User: The target is a DUF1830 domain-containing protein from Hyellaceae: MSAAPPIPQATSAILCHYDNSTPTKQLVRLVNSDRSSWEKTLFPEQKISFPEIPEGRLEIYLERKGKRVLEKVVYCYALKASN

The starting binder is this nanobody: EVQLLESGGGLVQPGGSLRLSCAASGRTFGIRQMAWFRQAPGKERELVSEIFGSGRTNYADSVKGRFTISRDNSKNTLYLQMNSLKPEDTAVYYCNAYQFVDDEPSDYWGQGTLVTVSS

Here is the predicted structure of the unmutated complex.
Amino acid sequence: MSAAPPIPQATSAILCHYDNSTPTKQLVRLVNSDRSSWEKTLFPEQKISFPEIPEGRLEIYLERKGKRVLEKVVYCYALKASN
Amino acid sequence: EVQLLESGGGLVQPGGSLRLSCAASGRTFGIRQMAWFRQAPGKERELVSEIFGSGRTNYADSVKGRFTISRDNSKNTLYLQMNSLKPEDTAVYYCNAYQFVDDEPSDYWGQGTLVTVSS
């Protein structure tokens, strides 16, 4: 058993980057620990950065016929800033 | 909260230039990036350009090579230099600041400044 997570030591936030490289608005929703944390609309070509634990995930929705449709999920560890 | 005030819009002929300014005030800590958006009548608001705290920039394809975003950190002021203006650039231009504080994003918007490109 390693030093117990001081519960806090178990995860550290990383700086994540995501861009909407599509021609369509996306609703991005962060989910962490089975709870939605926040949502933000990303316009075409818009980028954002945010701190989040690697186990968090970003859900990407598109609007179709007035409804949100989940298009994909990206884990935050895959969004870590390269620089 | 953050307050944003745009200025510099006006009427200009095709091929002309304008420089927009956006003064940011209030609780500006935690702003991660600032941007210019525009909205033409009957169209959805679209990103024009953005600049991150690092100084990196991003431009919509429609304005690359003609527009330049910059920021004066000492004055908390964002600029957009617009050259080679076209009638298609006619729109209300909005300043935007993206702030991430307390694990939550917030967007702040100015009231906009009108740019009209017309002979």

How does it sit on the target?

Expert: The prediction finds no reliable placement for it. All structures and binding changes here are computed, and none is confirmed by measurement. Numbering runs sequentially along each chain, without an antibody scheme.

User: What does F52Q/R56S/D107Y do to the binder?

Expert: The predicted effect is negative. With these swaps, two in CDR2 and one in CDR3, the nanobody still has no settled position, so contacts cannot explain the decline. The starting design remains the current lead.

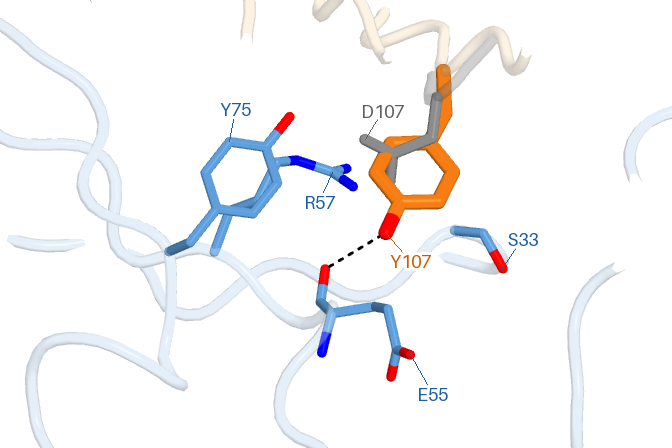
D107Y near target S33, E55, R57 and Y75, with the old binder laid onto the new pose, the old side chain gray, the new orange and target residues blue. Only one of the repeated predictions is pictured each time, with dashes for its possible hydrogen bonds; the text counts only contacts that most of the models share.

User: What about Y98I in CDR3?

Expert: The predicted effect is strongly positive. The nanobody now takes a well-defined position, with its I98 against target K40. A compact aliphatic side chain may fit beside the lysine's hydrocarbon stem where a bulky ring cannot. This design becomes the current lead.

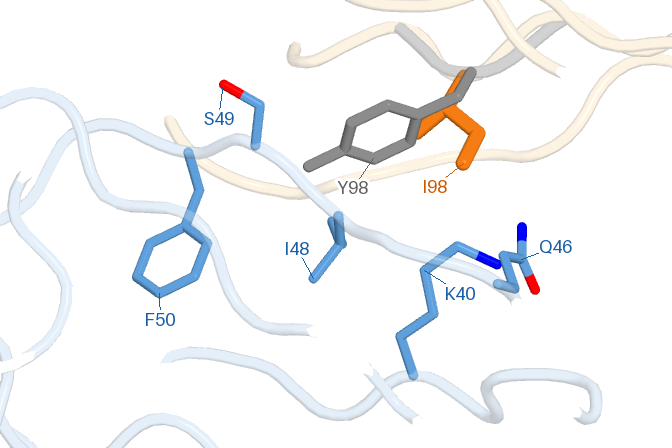
Y98I with target K40, Q46, I48, S49 and F50.

User: And E50D/E104S on top of that?

Expert: Strongly negative in the prediction, and the placement becomes uncertain. In the current lead, E50 in CDR2 rests against target Q46 and K47 and hydrogen-bonds to the K47 backbone, while E104 in CDR3 only grazes target S37 and W38. Aspartate may be too short to keep that bond, though neither swap is tested alone.

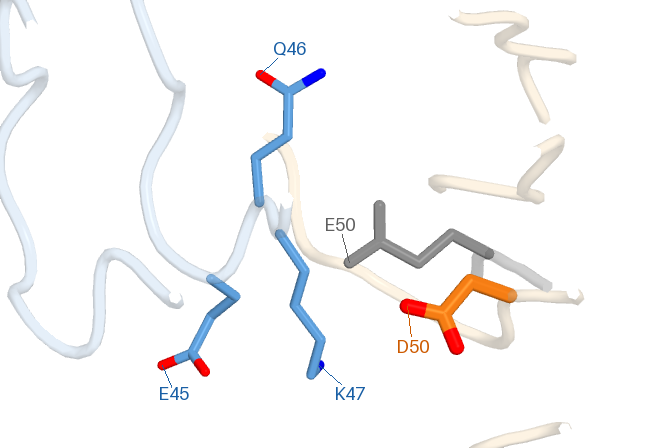
E50D with target E45, Q46 and K47.

User: How does E50F/F52S/N58V fare, all within CDR2?

Expert: It has a large negative predicted effect, with no dependable pose. Binder F52 ordinarily lies along target K47, I48 and S49, and binder N58 hydrogen-bonds to the backbone of target E45. Serine offers much less packing surface, and the phenylalanine and valine side chains cannot hydrogen-bond, so the loop probably loses several holds on this target strand together.

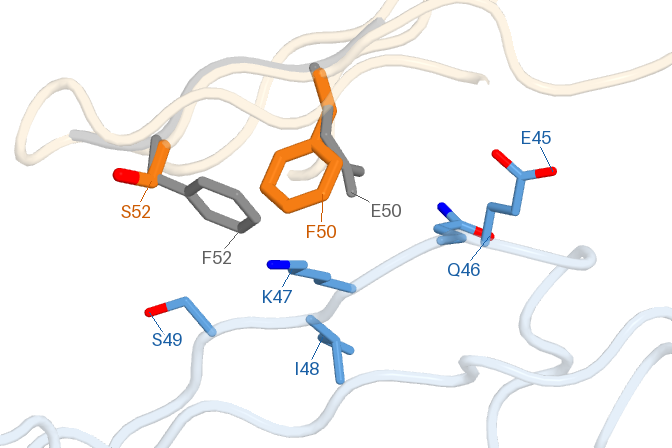
E50F and F52S, overlaid on the earlier pose, with target E45 through S49.

User: What happens with F29S/R32N/D103G?

Expert: The predicted effect is positive, and this becomes the current lead. In CDR1, R32 leans on target P51, whereas N32 hydrogen-bonds to the backbone of target S49. Binder position 29 makes no lasting contact either way. In CDR3, D103G trades a backbone hydrogen bond to target W38 for a faint touch. The new bond to the strand may outweigh that loss, but no single swap can take the credit.

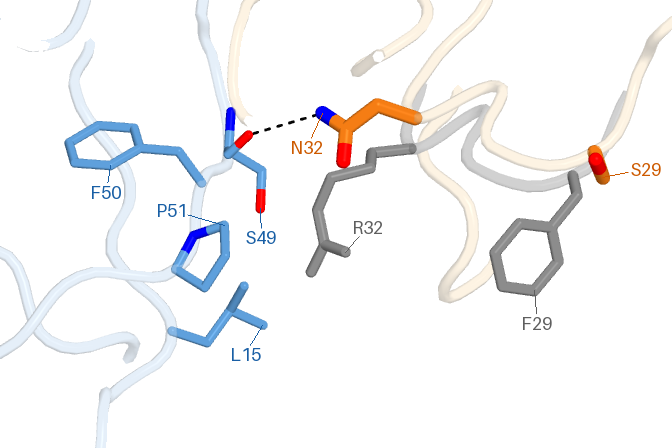
R32N and F29S with target L15, S49, F50 and P51.

User: And E50I/G103Y?

Expert: The prediction is strongly negative, with no clear docking position. Isoleucine cannot reproduce the hydrogen bond from binder E50 to the backbone of target K47, a plausible cause. Tyrosine also adds bulk where binder G103 only brushes target S37 and W38.

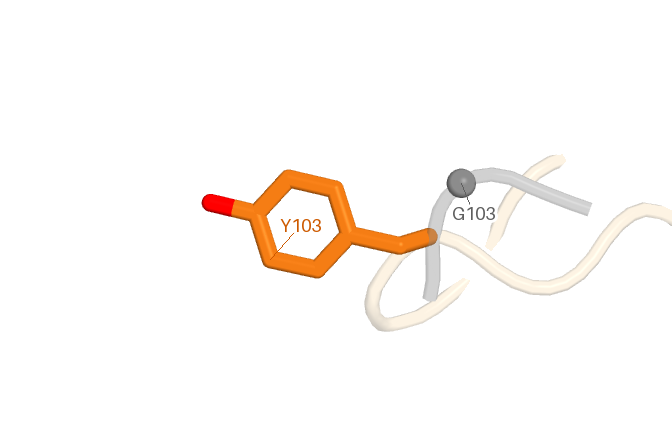
G103Y, overlaid on the earlier pose, with no target residue near enough to draw.

User: What comes of R56S/N58E/P105L?

Expert: A large negative predicted effect, and the nanobody shifts to another pose. Binder P105, in CDR3, sits against target W38 and K40, but L105 meets target E59 and L70 instead. Binder position 58 loses its bond to the backbone of target E45, whose charge might repel the new glutamate. Removing binder R56 from beside the similarly charged target K47 does not rescue the combination.

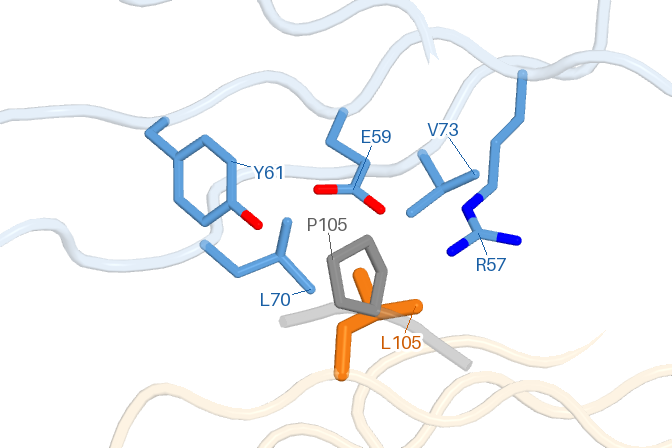
P105L with target R57, E59, Y61, L70 and V73, the old binder laid onto the new pose.

User: What does F100L do alone?

Expert: Its predicted effect is strongly negative. F100 in CDR3 nestles against target W38 and F50, while L100 finds no stable contact and the pose changes. Leucine is hydrophobic too, so these target rings seem to favor a broad, flat aromatic partner.

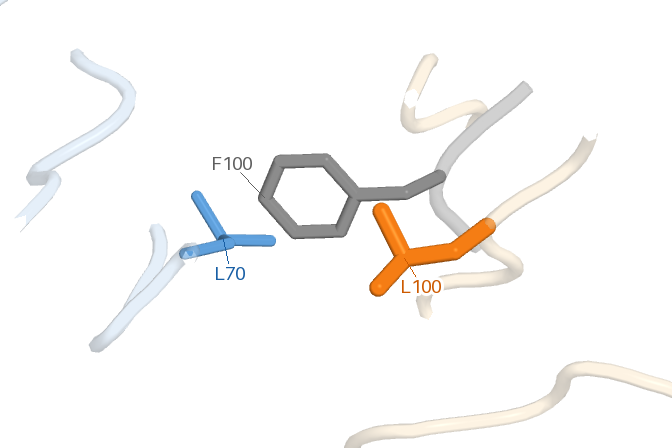
F100L with target L70, the old binder laid onto the new pose.

User: How about Q33Y/R56Q/E104F?

Expert: That comes out strongly negative, and the model cannot place it reliably. Q33 in CDR1 hydrogen-bonds to the backbone of target K47 and S49. An amide has both a donor and an acceptor, which suits an exposed strand, and tyrosine is unlikely to match that geometry. The other swaps remove binder R56's charge near target K47 and enlarge a residue that skims target W38, so the cause is not isolated.

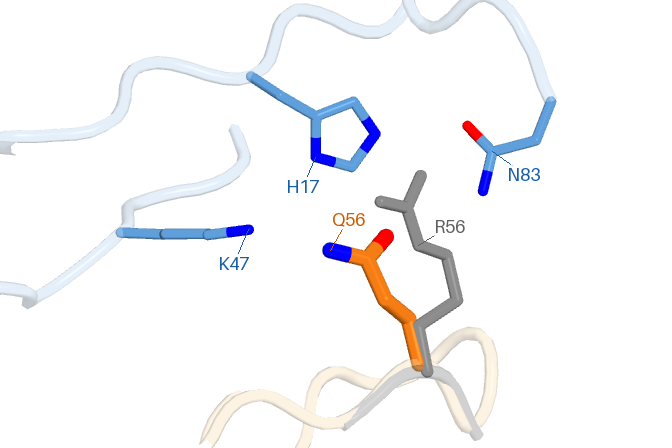
R56Q, overlaid on the earlier pose, with target H17, K47 and N83.

User: And R56N/D107Q?

Expert: The predicted effect is negative and large, with no convincing placement. Binder D107 forms a salt bridge with target K40, which neutral glutamine cannot keep. That loss may exceed any relief from taking binder R56 away from target K47.

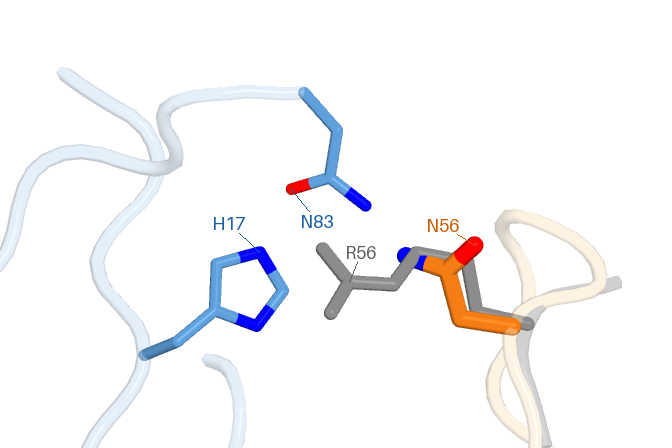
R56N, overlaid on the earlier pose, with target H17 and N83.

User: What about F52P/F100L?

Expert: Strongly negative again, and the predicted pose is unresolved. The binder gives up the ring lying along target K47 to S49 and the ring meeting target W38 and F50. F100L is already damaging alone, and proline may additionally distort CDR2.

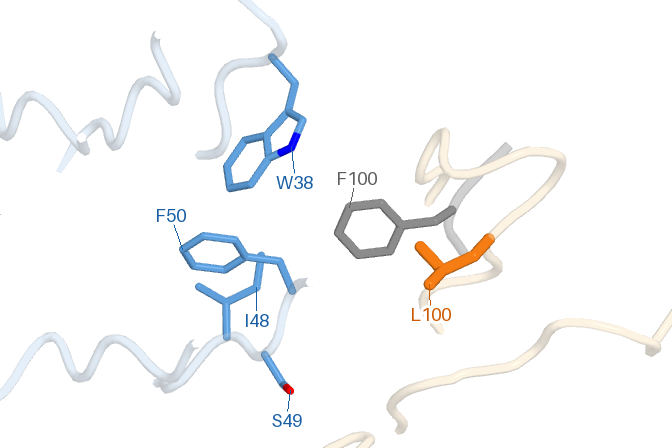
F100L, overlaid on the earlier pose, with target W38, I48, S49 and F50.

User: How does R56S/S106V compare?

Expert: Its predicted effect is positive, making it the current lead. Neither new residue holds a steady contact, but serine removes the positive charge close to target K47, and binder E104 now settles against target W38. Less repulsion is a reasonable explanation, although V106 could also help by shaping CDR3.

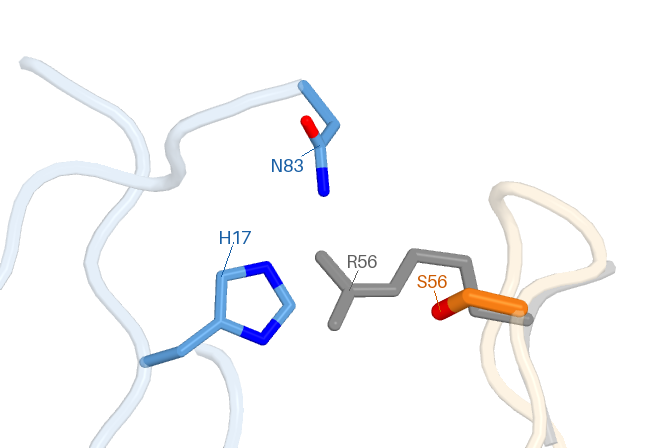
R56S with target H17 and N83.

User: What does S29F/N32Y/S56R do?

Expert: The prediction turns strongly negative. Binder Y32 lies against target L15 and P51 in place of N32's bond to the target S49 backbone, R56 brings back the like charge near target K47, and F29 makes no lasting contact. Elsewhere, binder F52 loses target I48 and binder W109 loses target F43. The new packing, even with a backbone bond gained between binder G103 and target W38, apparently cannot compensate.

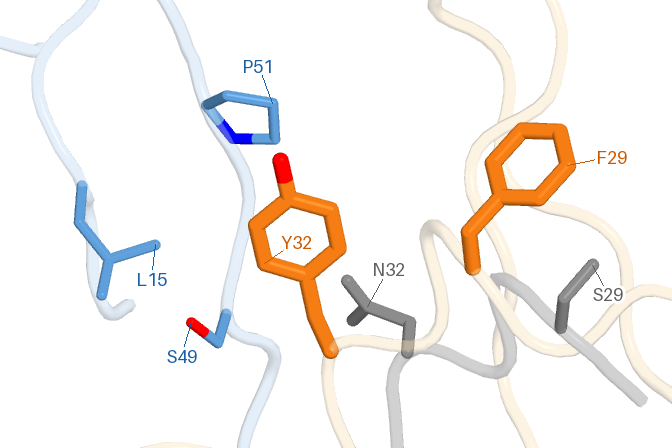
N32Y and S29F with target L15, S49 and P51.

User: And Q33S/E50Q/G103Y?

Expert: The predicted effect is negative. Binder Q50 keeps the hydrogen bond to the target K47 backbone, though not E50's packing against target Q46 and K47. Binder S33, presumably too short, loses the bonds to target K47 and S49, and Y103 hardly reaches target W38. The retained bond may be why this design holds a pose when the others altered at binder position 50 do not.

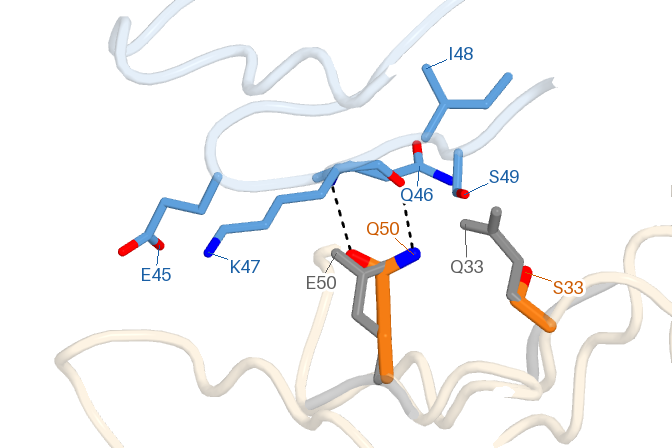
E50Q and Q33S with target E45 through S49.

User: What does P105L do by itself?

Expert: It has a strongly negative predicted effect and leaves no trustworthy pose. Proline's compact ring fits against target W38 and K40 while restricting the CDR3 backbone. Leucine probably supplies neither the same fit nor the same rigidity.

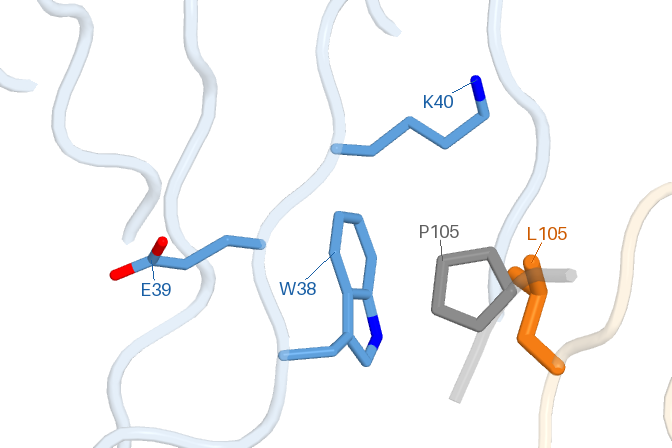
P105L, overlaid on the earlier pose, with target W38, E39 and K40.

User: How about N32K/Q33F/G103D?

Expert: Strongly negative, with the predicted placement in doubt. Both CDR1 amides that bond to the target backbone at K47 and S49 are replaced. Binder D103 is compatible with a defined pose in an earlier lead, so the CDR1 swaps are the likelier cause.

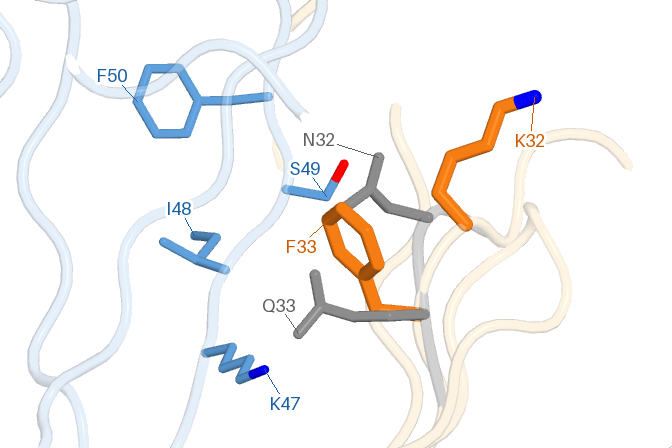
Q33F and N32K, overlaid on the earlier pose, with target K47 through F50.

User: What happens with F52W/N58E/I98W?

Expert: A large negative effect is predicted. Binder W52 covers the same target residues as F52, and W98 reaches target I48 as well as K40. However, binder E58 lacks the bond to the target E45 backbone, and binder N32 and Q33 lose their backbone bonds too. The larger rings may push CDR1 away from the strand.

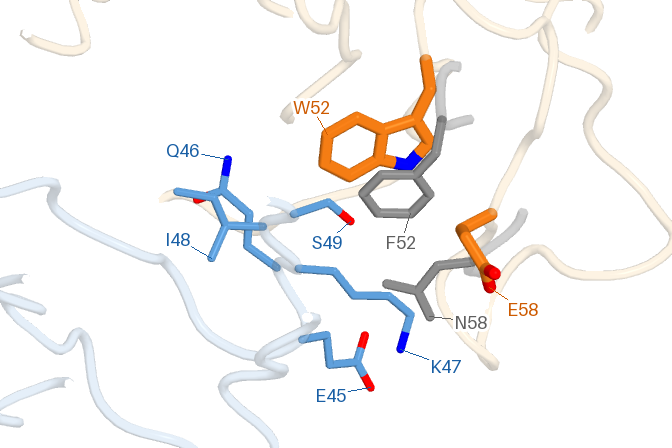
F52W and N58E with target E45 through S49.

User: And F52Y/E104Y/P105L?

Expert: The predicted effect is strongly negative, and no firm pose emerges. The swaps alter binder residues touching both the target's K47 to S49 stretch and its W38 and K40 patch. P105L alone causes a large drop, so this says little about either tyrosine.

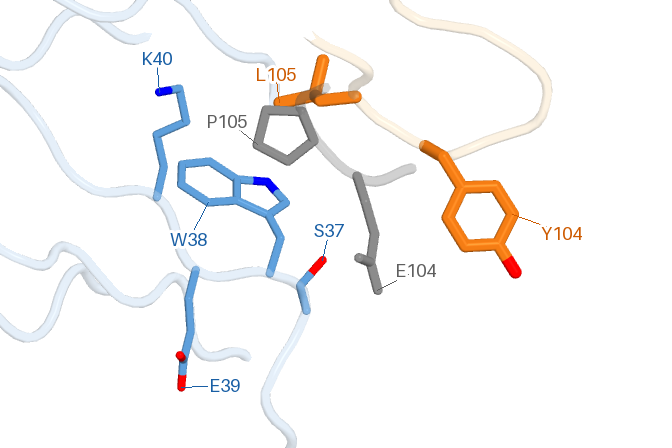
P105L and E104Y, overlaid on the earlier pose, with target S37 through K40.

User: Which design is best overall?

Expert: The current lead, carrying F29S/R32N/R56S/Y98I/D103G/S106V. Its interface is confidently modelled, and the predicted effect relative to the start is strongly positive.

Its sequence is: EVQLLESGGGLVQPGGSLRLSCAASGRTSGINQMAWFRQAPGKERELVSEIFGSGSTNYADSVKGRFTISRDNSKNTLYLQMNSLKPEDTAVYYCNAIQFVDGEPVDYWGQGTLVTVSS

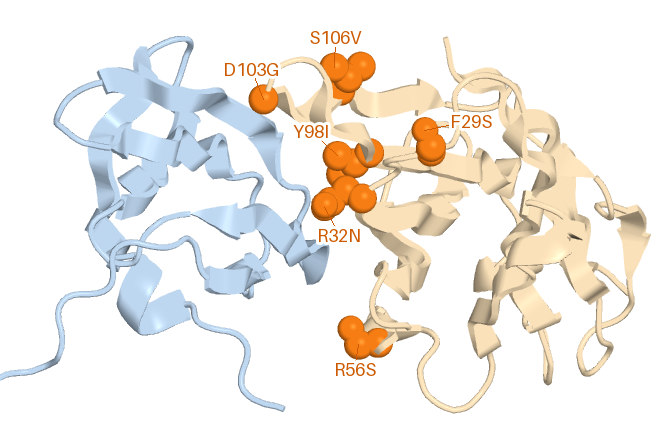
The whole final complex, with the target pale blue, the binder pale orange and side chains that differ from the start as orange spheres.

User: What does this target want from a binder?

Expert: The predictions favor polar side chains that reach the backbone of the target's E45 to S49 strand, supplied by binder N32, Q33, E50 and N58, with F52 lying alongside. In CDR3 they favor aromatic F100 against target W38 and F50, rigid P105 against target W38 and K40, and compact I98 and acidic D107 beside target K40. The binder's framework adds F37 and W109 against target F43, and L47 against target E45 and Q46.

The evidence is clearest at binder positions 98, 100 and 105, where single swaps isolate the effect. There, the predictions argue against tyrosine at 98 and leucine at 100 or 105. The combined swaps also suggest avoiding positive charge at binder position 56, loss of the acid at 107, and shortened or bulky hydrophobic replacements for the residues that hydrogen-bond to the target strand.